A methionine, flanked by aromatic rings and arginines, marked the binding site on this target, a DUF995 domain-containing protein from Pseudomonadota.

Target sequence: MYKALYACLMTLTISTVANAADFTKADLCKAAIAVEMGREVKTMKAGKPLGGDATISYVRADDKKSFRYKCRIEGDSIVWATYFDDEGRWGRWRNSYAEGDAKTTYEAEGNRLTINNDQVGQQSFLKSDF

The starting design was a helical minibinder of 76 residues: DKEREKILAKIYFKKLGENIKEIFELKKSGVKKEIVKEIAAIVFLIFKELIIKNIVKALEDLEQYKEKVQEELEKN

Here is the predicted structure of the unmutated complex.
Amino acid sequence: MYKALYACLMTLTISTVANAADFTKADLCKAAIAVEMGREVKTMKAGKPLGGDATISYVRADDKKSFRYKCRIEGDSIVWATYFDDEGRWGRWRNSYAEGDAKTTYEAEGNRLTINNDQVGQQSFLKSDF
Amino acid sequence: DKEREKILAKIYFKKLGENIKEIFELKKSGVKKEIVKEIAAIVFLIFKELIIKNIVKALEDLEQYKEKVQEELEKN
Repeated sequence: MYKALYACLMTLTISTVANAADFTKADLCKAAIAVEMGREVKTMKAGKPLGGDATISYVRADDKKSFRYKCRIEGDSIVWATYFDDEGRWGRWRNSYAEGDAKTTYEAEGNRLTINNDQVGQQSFLKSDF
Repeated sequence: DKEREKILAKIYFKKLGENIKEIFELKKSGVKKEIVKEIAAIVFLIFKELIIKNIVKALEDLEQYKEKVQEELEKN
């Protein structure tokens, strides 16, 4: 009797988590950078992951300057770093929040992703935006 | 659209201002005056127009330049 109840609870838990996990790390990275930089996710491309970190890029139409970022997930935070094209290297992870880095957190529910940036504010995205 | 664009401009202008303050704090840390002057001139020129696309562009360039200044100070 107790074993059957245990199995039912485990099944229900798995179903709930599966619905909340539709956003990829690349989706989270695009959304975090879109809010940070004031750009649109539709202009961004996902690149090849780097050691489990997502990469994204876009080209600024004004002057054709390329921007590349990498992201990783730390709990409910999205942490990013920029690429320096002129030096051929990545910059530091932007997680020095007491020193002026914005903290970006996310919340996913169903097909909705909500990004909160503590300097810019909150923005929501649908899965279909990616 | 016009009201939304004004709201976004205010938000990202505030963020740009925080980055400018951070650069001036780096100036106090011994960064050469000419480097800080060049950053301020670039940002001021774009700031004059006060439209969202110029604010966003300035923010993108400033974030990369700020990082390089911080790294230069850490070498010393």

None of these binders was made or assayed, so every structure and outcome is a prediction. At the start, the binder's third helix lay across that methionine, target Met37, while its first helix touched target Glu36 and Val120. Each mutant was built from and compared with the reference, the best design up to that point.

## Mutant 1: K15I/A58L/K66M

Binder Lys15 formed a salt bridge with target Glu36, hydrogen-bonded to Gln119 and touched Val120. Binder Ala58 had no stable contact, and Lys66 sat near the like-charged target Arg94.

The mutant ranked better and became the reference. Ile15 and Met66 held no lasting contacts, and Leu58 only grazed the target. The binder shifted, losing first-helix contacts while Leu45 and Lys48 of its second helix reached target Gln119, and Lys48 paired with target Glu36. That exchange may explain the gain, though no swap was isolated.

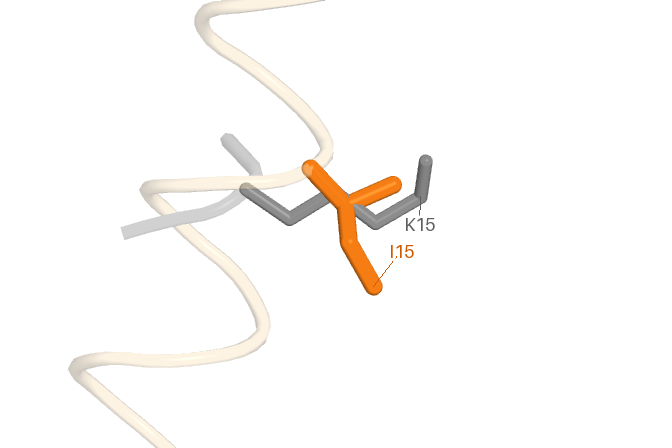
K15I, with the old binder overlaid on the new pose, the old side chain gray and the new orange; target residues, otherwise blue, are too distant to appear. These views use one predicted model apiece and draw its polar contacts as dashes; only those that persist from model to model count as bonds in the text.

## Mutant 2: Q64K

Binder Gln64 hydrogen-bonded to target Thr82 and rested against Phe84. With lysine there, the design came out far ahead in the prediction, and the swap was kept.

Lys64 lay against target Phe67, Thr82 and Phe84 and hydrogen-bonded to the Tyr83 backbone. Its long hydrocarbon stem probably suited the aromatic rings better than a shorter amide did. Elsewhere, binder Lys37 paired with target Glu99, and binder Glu67 traded its salt bridge with target Arg92 for a hydrogen bond to that residue's backbone.

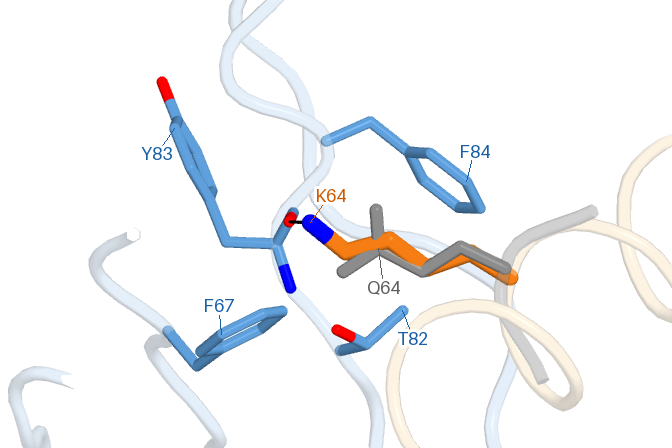
Q64K beside target Phe67, Thr82, Tyr83 and Phe84.

## Mutant 3: I52K/E60Q/D61G

Binder Ile52 brushed target Val120. Binder Glu60 packed against target Met37, Tyr58 and Phe67, hydrogen-bonded to Tyr58 and formed salt bridges with Arg39 and Arg60. Its neighbor Asp61 paired with target Arg60 and Lys65.

This was a far poorer predicted binder. It sat differently, with none of the new residues engaged, plausibly because two acids facing a basic patch were gone.

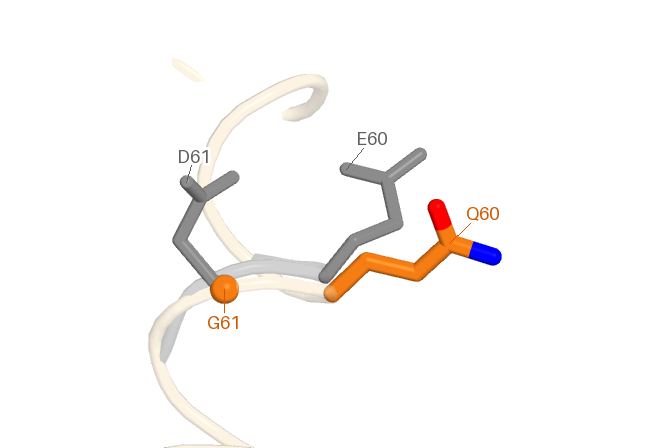
E60Q/D61G, with the old binder overlaid on the new pose.

## Mutant 4: K64F/E67D/K68D

All three original residues leaned on target Phe84. Binder Glu67 also bonded to target Arg94 and the Arg92 backbone, and binder Lys68 paired with target Glu87.

The mutant was far inferior by the score and had no reliable pose. The short aspartates may have lacked reach, or the phenylalanine may have been too bulky.

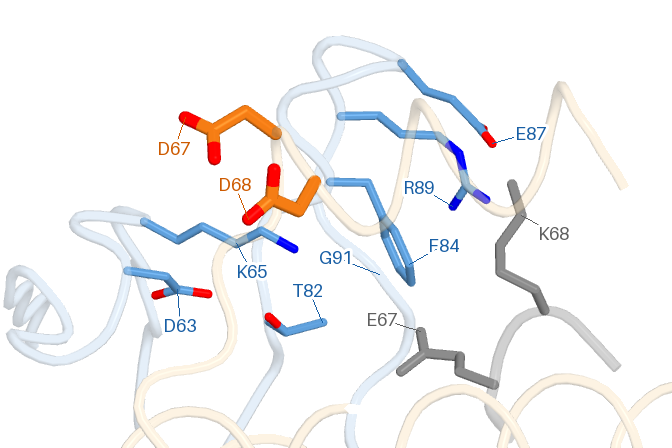
E67D/K68D, placed on the earlier pose near target Phe84, Glu87, Arg89 and Gly91.

## Mutant 5: K57Q/E60Y/E67Y

The backbone of binder Lys57 hydrogen-bonded to target Arg39, while binder Glu60 and Glu67 each engaged target arginines. The combination ranked far worse and could not be placed with confidence. Although aromatic residues lay nearby, large neutral tyrosines probably could not replace the charge pairs.

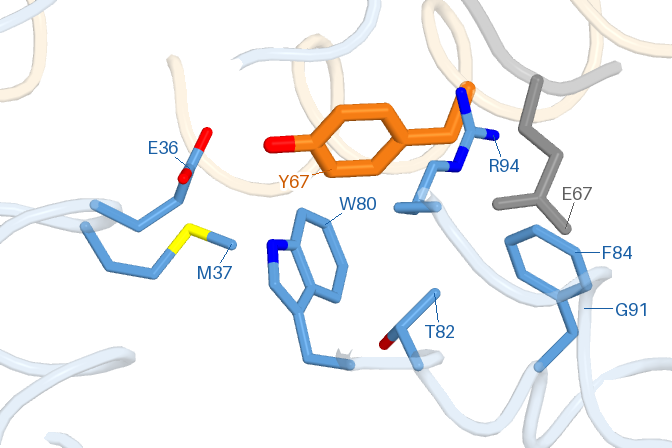
E67Y among target Trp80, Thr82, Phe84, Gly91 and Arg94.

## Mutant 6: A41K

Ala41, on the binder's second helix, lightly touched target Glu99 and Gly100. The lysine mutant came out far behind in the prediction. It adopted another pose, in which Lys41 found no steady partner. The contacts did not explain why.

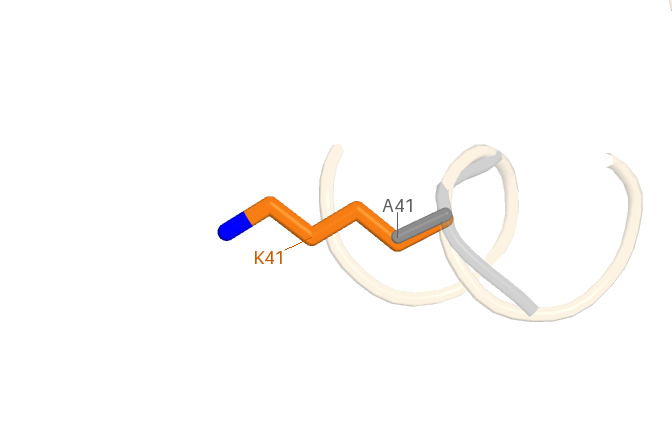
A41K, with the old binder superimposed on the new pose.

## Mutant 7: K2T/L59V/E63Q

Binder Lys2 had no stable contact, and Leu59 rested on target Met37. Binder Glu63 lay against target Met37 and Trp80, paired with Arg94 and sat near the like-charged Glu36.

The mutant ranked worse. Val59 and Gln63 kept the same packing partners, and Gln63 hydrogen-bonded to target Glu36 and Arg94, but binder Lys64 left target Thr82. Losing the salt bridge may have outweighed the relief from repulsion, though the other swaps could have contributed.

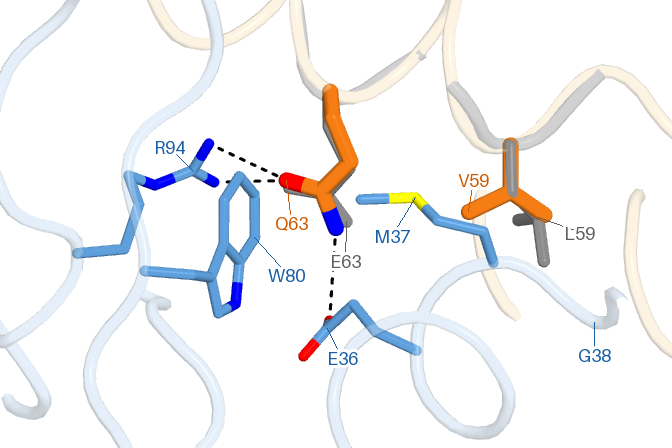
L59V/E63Q beside target Glu36, Met37, Trp80 and Arg94.

## Mutant 8: E71W

Binder Glu71 formed a salt bridge with target Arg89. Tryptophan there made a much poorer predicted binder. The ring found no lasting contact, and binder Lys64 slipped off target Thr82. The charge pair apparently mattered despite lying toward the end of the helix.

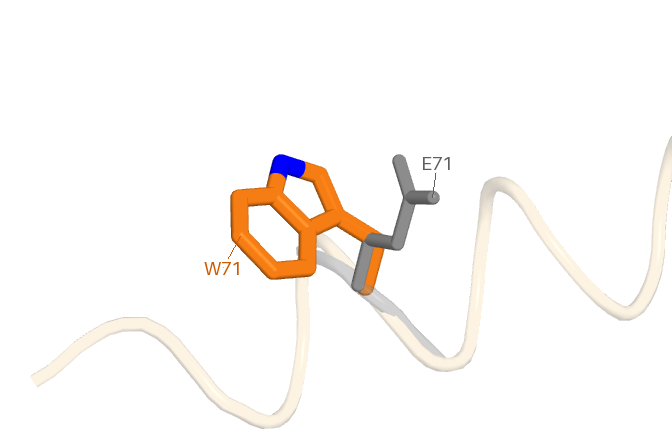
E71W, with the old binder overlaid on the new pose.

## Mutant 9: K75E

Lys75, in the binder's tail, had no steady partner on the target. Reversing its charge left the design far inferior by the score. Glu75 was equally unengaged, yet the pose changed, and local contacts offered no explanation.

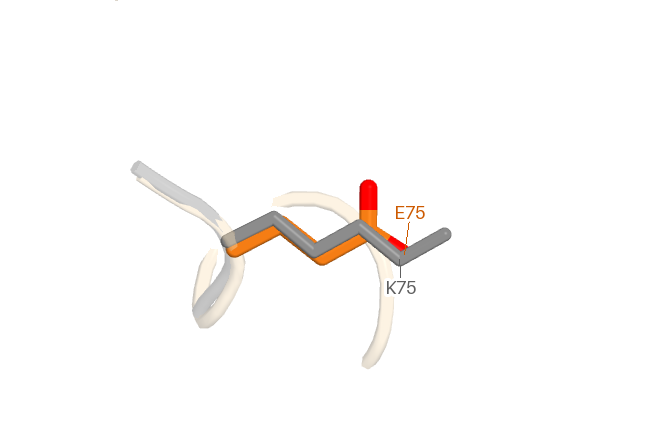
K75E, with the old binder aligned to the new pose.

## Mutant 10: E60D

Binder Glu60 reached past target Met37 and Phe67 to bond with Tyr58, Arg39 and Arg60. Shortened by one carbon, it gave a design that ranked far worse. The binder sat differently and Asp60 held no stable contact, suggesting that this position needed length as well as charge.

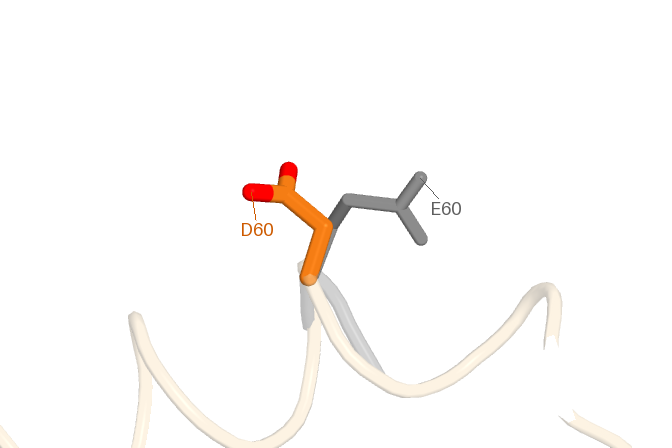
E60D, with the old binder superimposed on the new pose.

## Mutant 11: K48I

Binder Lys48 paired with target Glu36 and hydrogen-bonded to Gln119. This mutant fell far behind in the prediction. The pose changed and Ile48 was unengaged. Isoleucine could make neither polar bond, so the second helix probably lost an anchor.

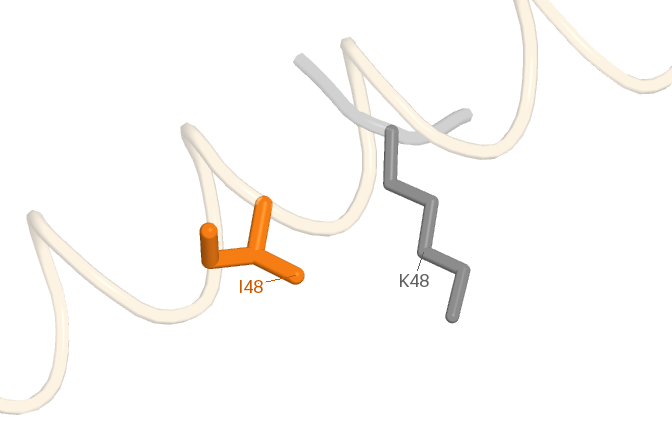
K48I, with the old binder overlaid on the new pose.

## Mutant 12: K48R/E60K/D61F

Binder Lys48 held target Glu36, while binder Glu60 and Asp61 shared the target's Arg39, Arg60 and Lys65. The result was a far poorer predicted binder with no dependable pose. Arginine preserved the charge at position 48, so the likelier cause was presenting lysine and phenylalanine to a positive patch.

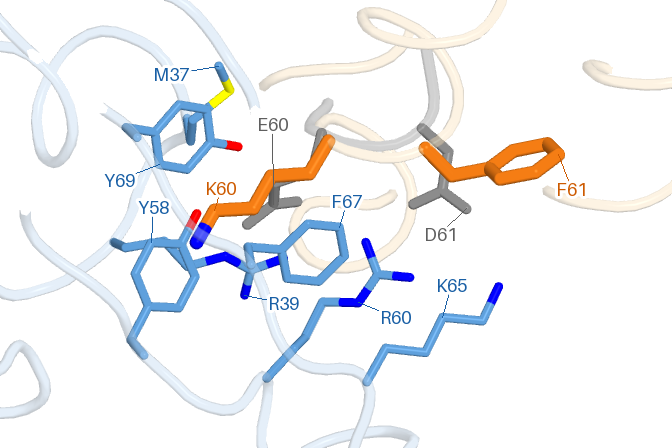
E60K/D61F, placed on the earlier pose near target Arg39, Tyr58, Arg60 and Lys65.

## Mutant 13: L45Q/K48L/K64M

Binder Leu45 and Lys48 both met target Gln119, with Lys48 also bridging to target Glu36. Binder Lys64 lay against target Phe67 and Phe84.

The mutant ranked far worse, and its placement was uncertain. Leucine and methionine offered hydrocarbon without lysine's charged tip. In light of K48I, the loss at position 48 may have been enough.

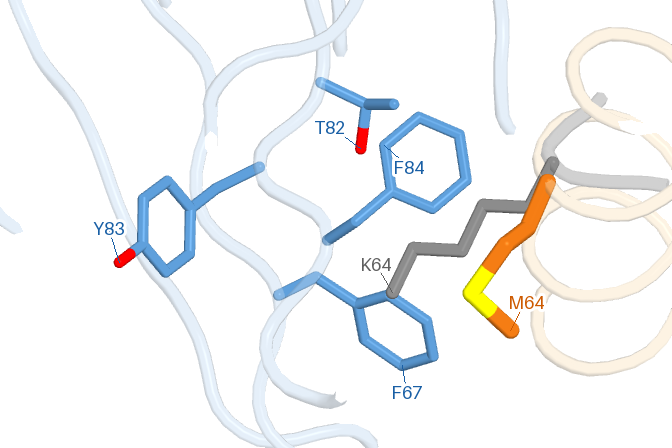
K64M, placed on the earlier pose beside target Phe67, Thr82, Tyr83 and Phe84.

## Mutant 14: E60I/M66K/E67L

Binder Glu60 and Glu67 combined packing with salt bridges to target arginines, whereas binder Met66 only skimmed target Arg94, Gly100 and Asp101. By the score this design was far inferior, and no trustworthy pose emerged. Nonpolar side chains probably could not stand in for the two glutamates, and the effect of M66K could not be separated.

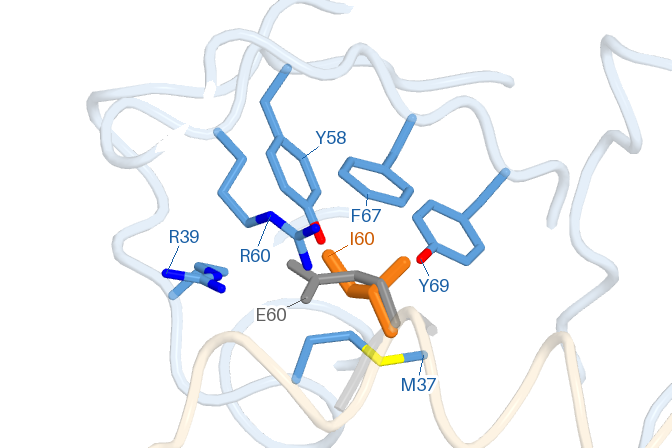
E60I, placed on the earlier pose among target Met37, Arg39, Tyr58, Arg60 and Phe67.

## Mutant 15: A41K/I55G/M66K

Binder Ala41 and Met66 made glancing contact with the target loop spanning Glu99 to Asp101. Ile55, in a binder loop, had no steady target contact.

The mutant came out far ahead in the prediction and became the reference. Lys41 hydrogen-bonded to the backbone of target Ala98 and lay along Glu99 and Gly100. Lys66 paired with target Asp101 and bonded to the Gly100 backbone, despite nearby Arg92 and Arg94. Binder Glu63 and Glu67 added contacts with target Arg94, while binder Leu45 and Lys64 lost target Gln119 and Thr82, respectively.

Because A41K alone had ranked far worse, its effect appeared to depend on context. Gly55 made no contact but may have let the helices settle so that both lysines reached the acidic loop. No single swap could be credited.

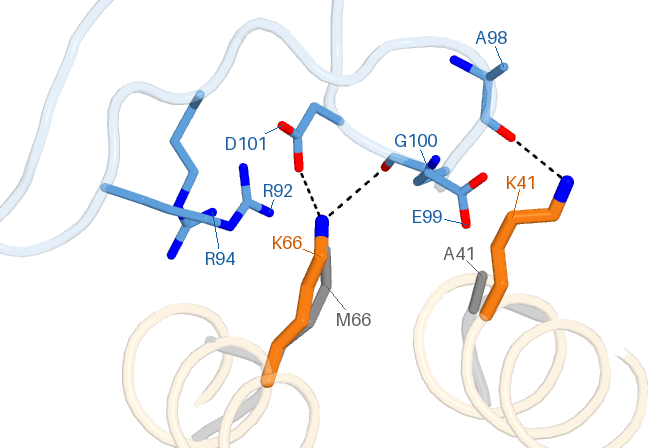
A41K/M66K beside target Arg92, Arg94, Ala98, Glu99, Gly100 and Asp101.

## Mutant 16: E60M

Binder Glu60 still lay against target Met37, Tyr58 and Phe67 and bridged Arg39 and Arg60. With methionine, the design ranked far worse. It took another pose and Met60 held no stable contact, suggesting that length without a carboxylate was also insufficient.

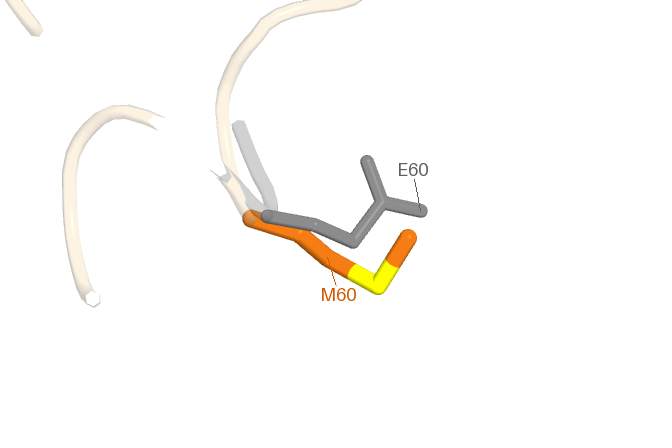
E60M, with the old binder aligned to the new pose.

## The design and the site

Mutant 15 was the best overall. It ranked far better than the start and had a confidently predicted interface. It carried K15I/A41K/I55G/A58L/Q64K, with position 66 back to its original lysine.

Final sequence: DKEREKILAKIYFKILGENIKEIFELKKSGVKKEIVKEIAKIVFLIFKELIIKNGVKLLEDLEKYKEKVQEELEKN

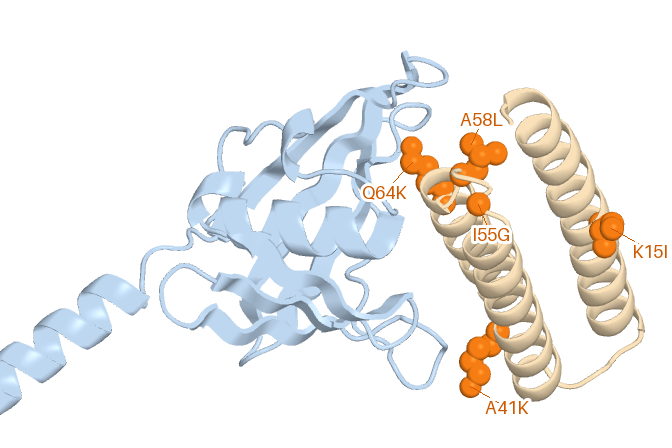
The final complex, with the target pale blue, the binder pale orange and side chains that differ from the start as orange spheres.

The predictions favored a third helix whose long, charged side chains packed with their stems and paired with their tips. Binder Glu60 was the clearest case, since neither aspartate nor methionine could replace it at target Arg39 and Arg60. Single swaps also supported binder Glu71 opposite target Arg89, binder Lys64 against target Phe67 and Phe84, and, on the second helix, binder Lys48 opposite target Glu36.

Evidence from combined swaps was less direct. It favored keeping binder Asp61, Glu63 and Glu67 toward the target's basic residues, binder Leu59 on target Met37, and binder Lys68 toward target Asp86 and Glu87. Binder lysines at 41 and 66, together with Gly55, were favored for the target's acidic loop.

The changes to avoid, by these predictions, were shortening, neutralizing or reversing the interface acids, and trading paired charges for aromatic or aliphatic side chains, even beside the target's own nonpolar residues.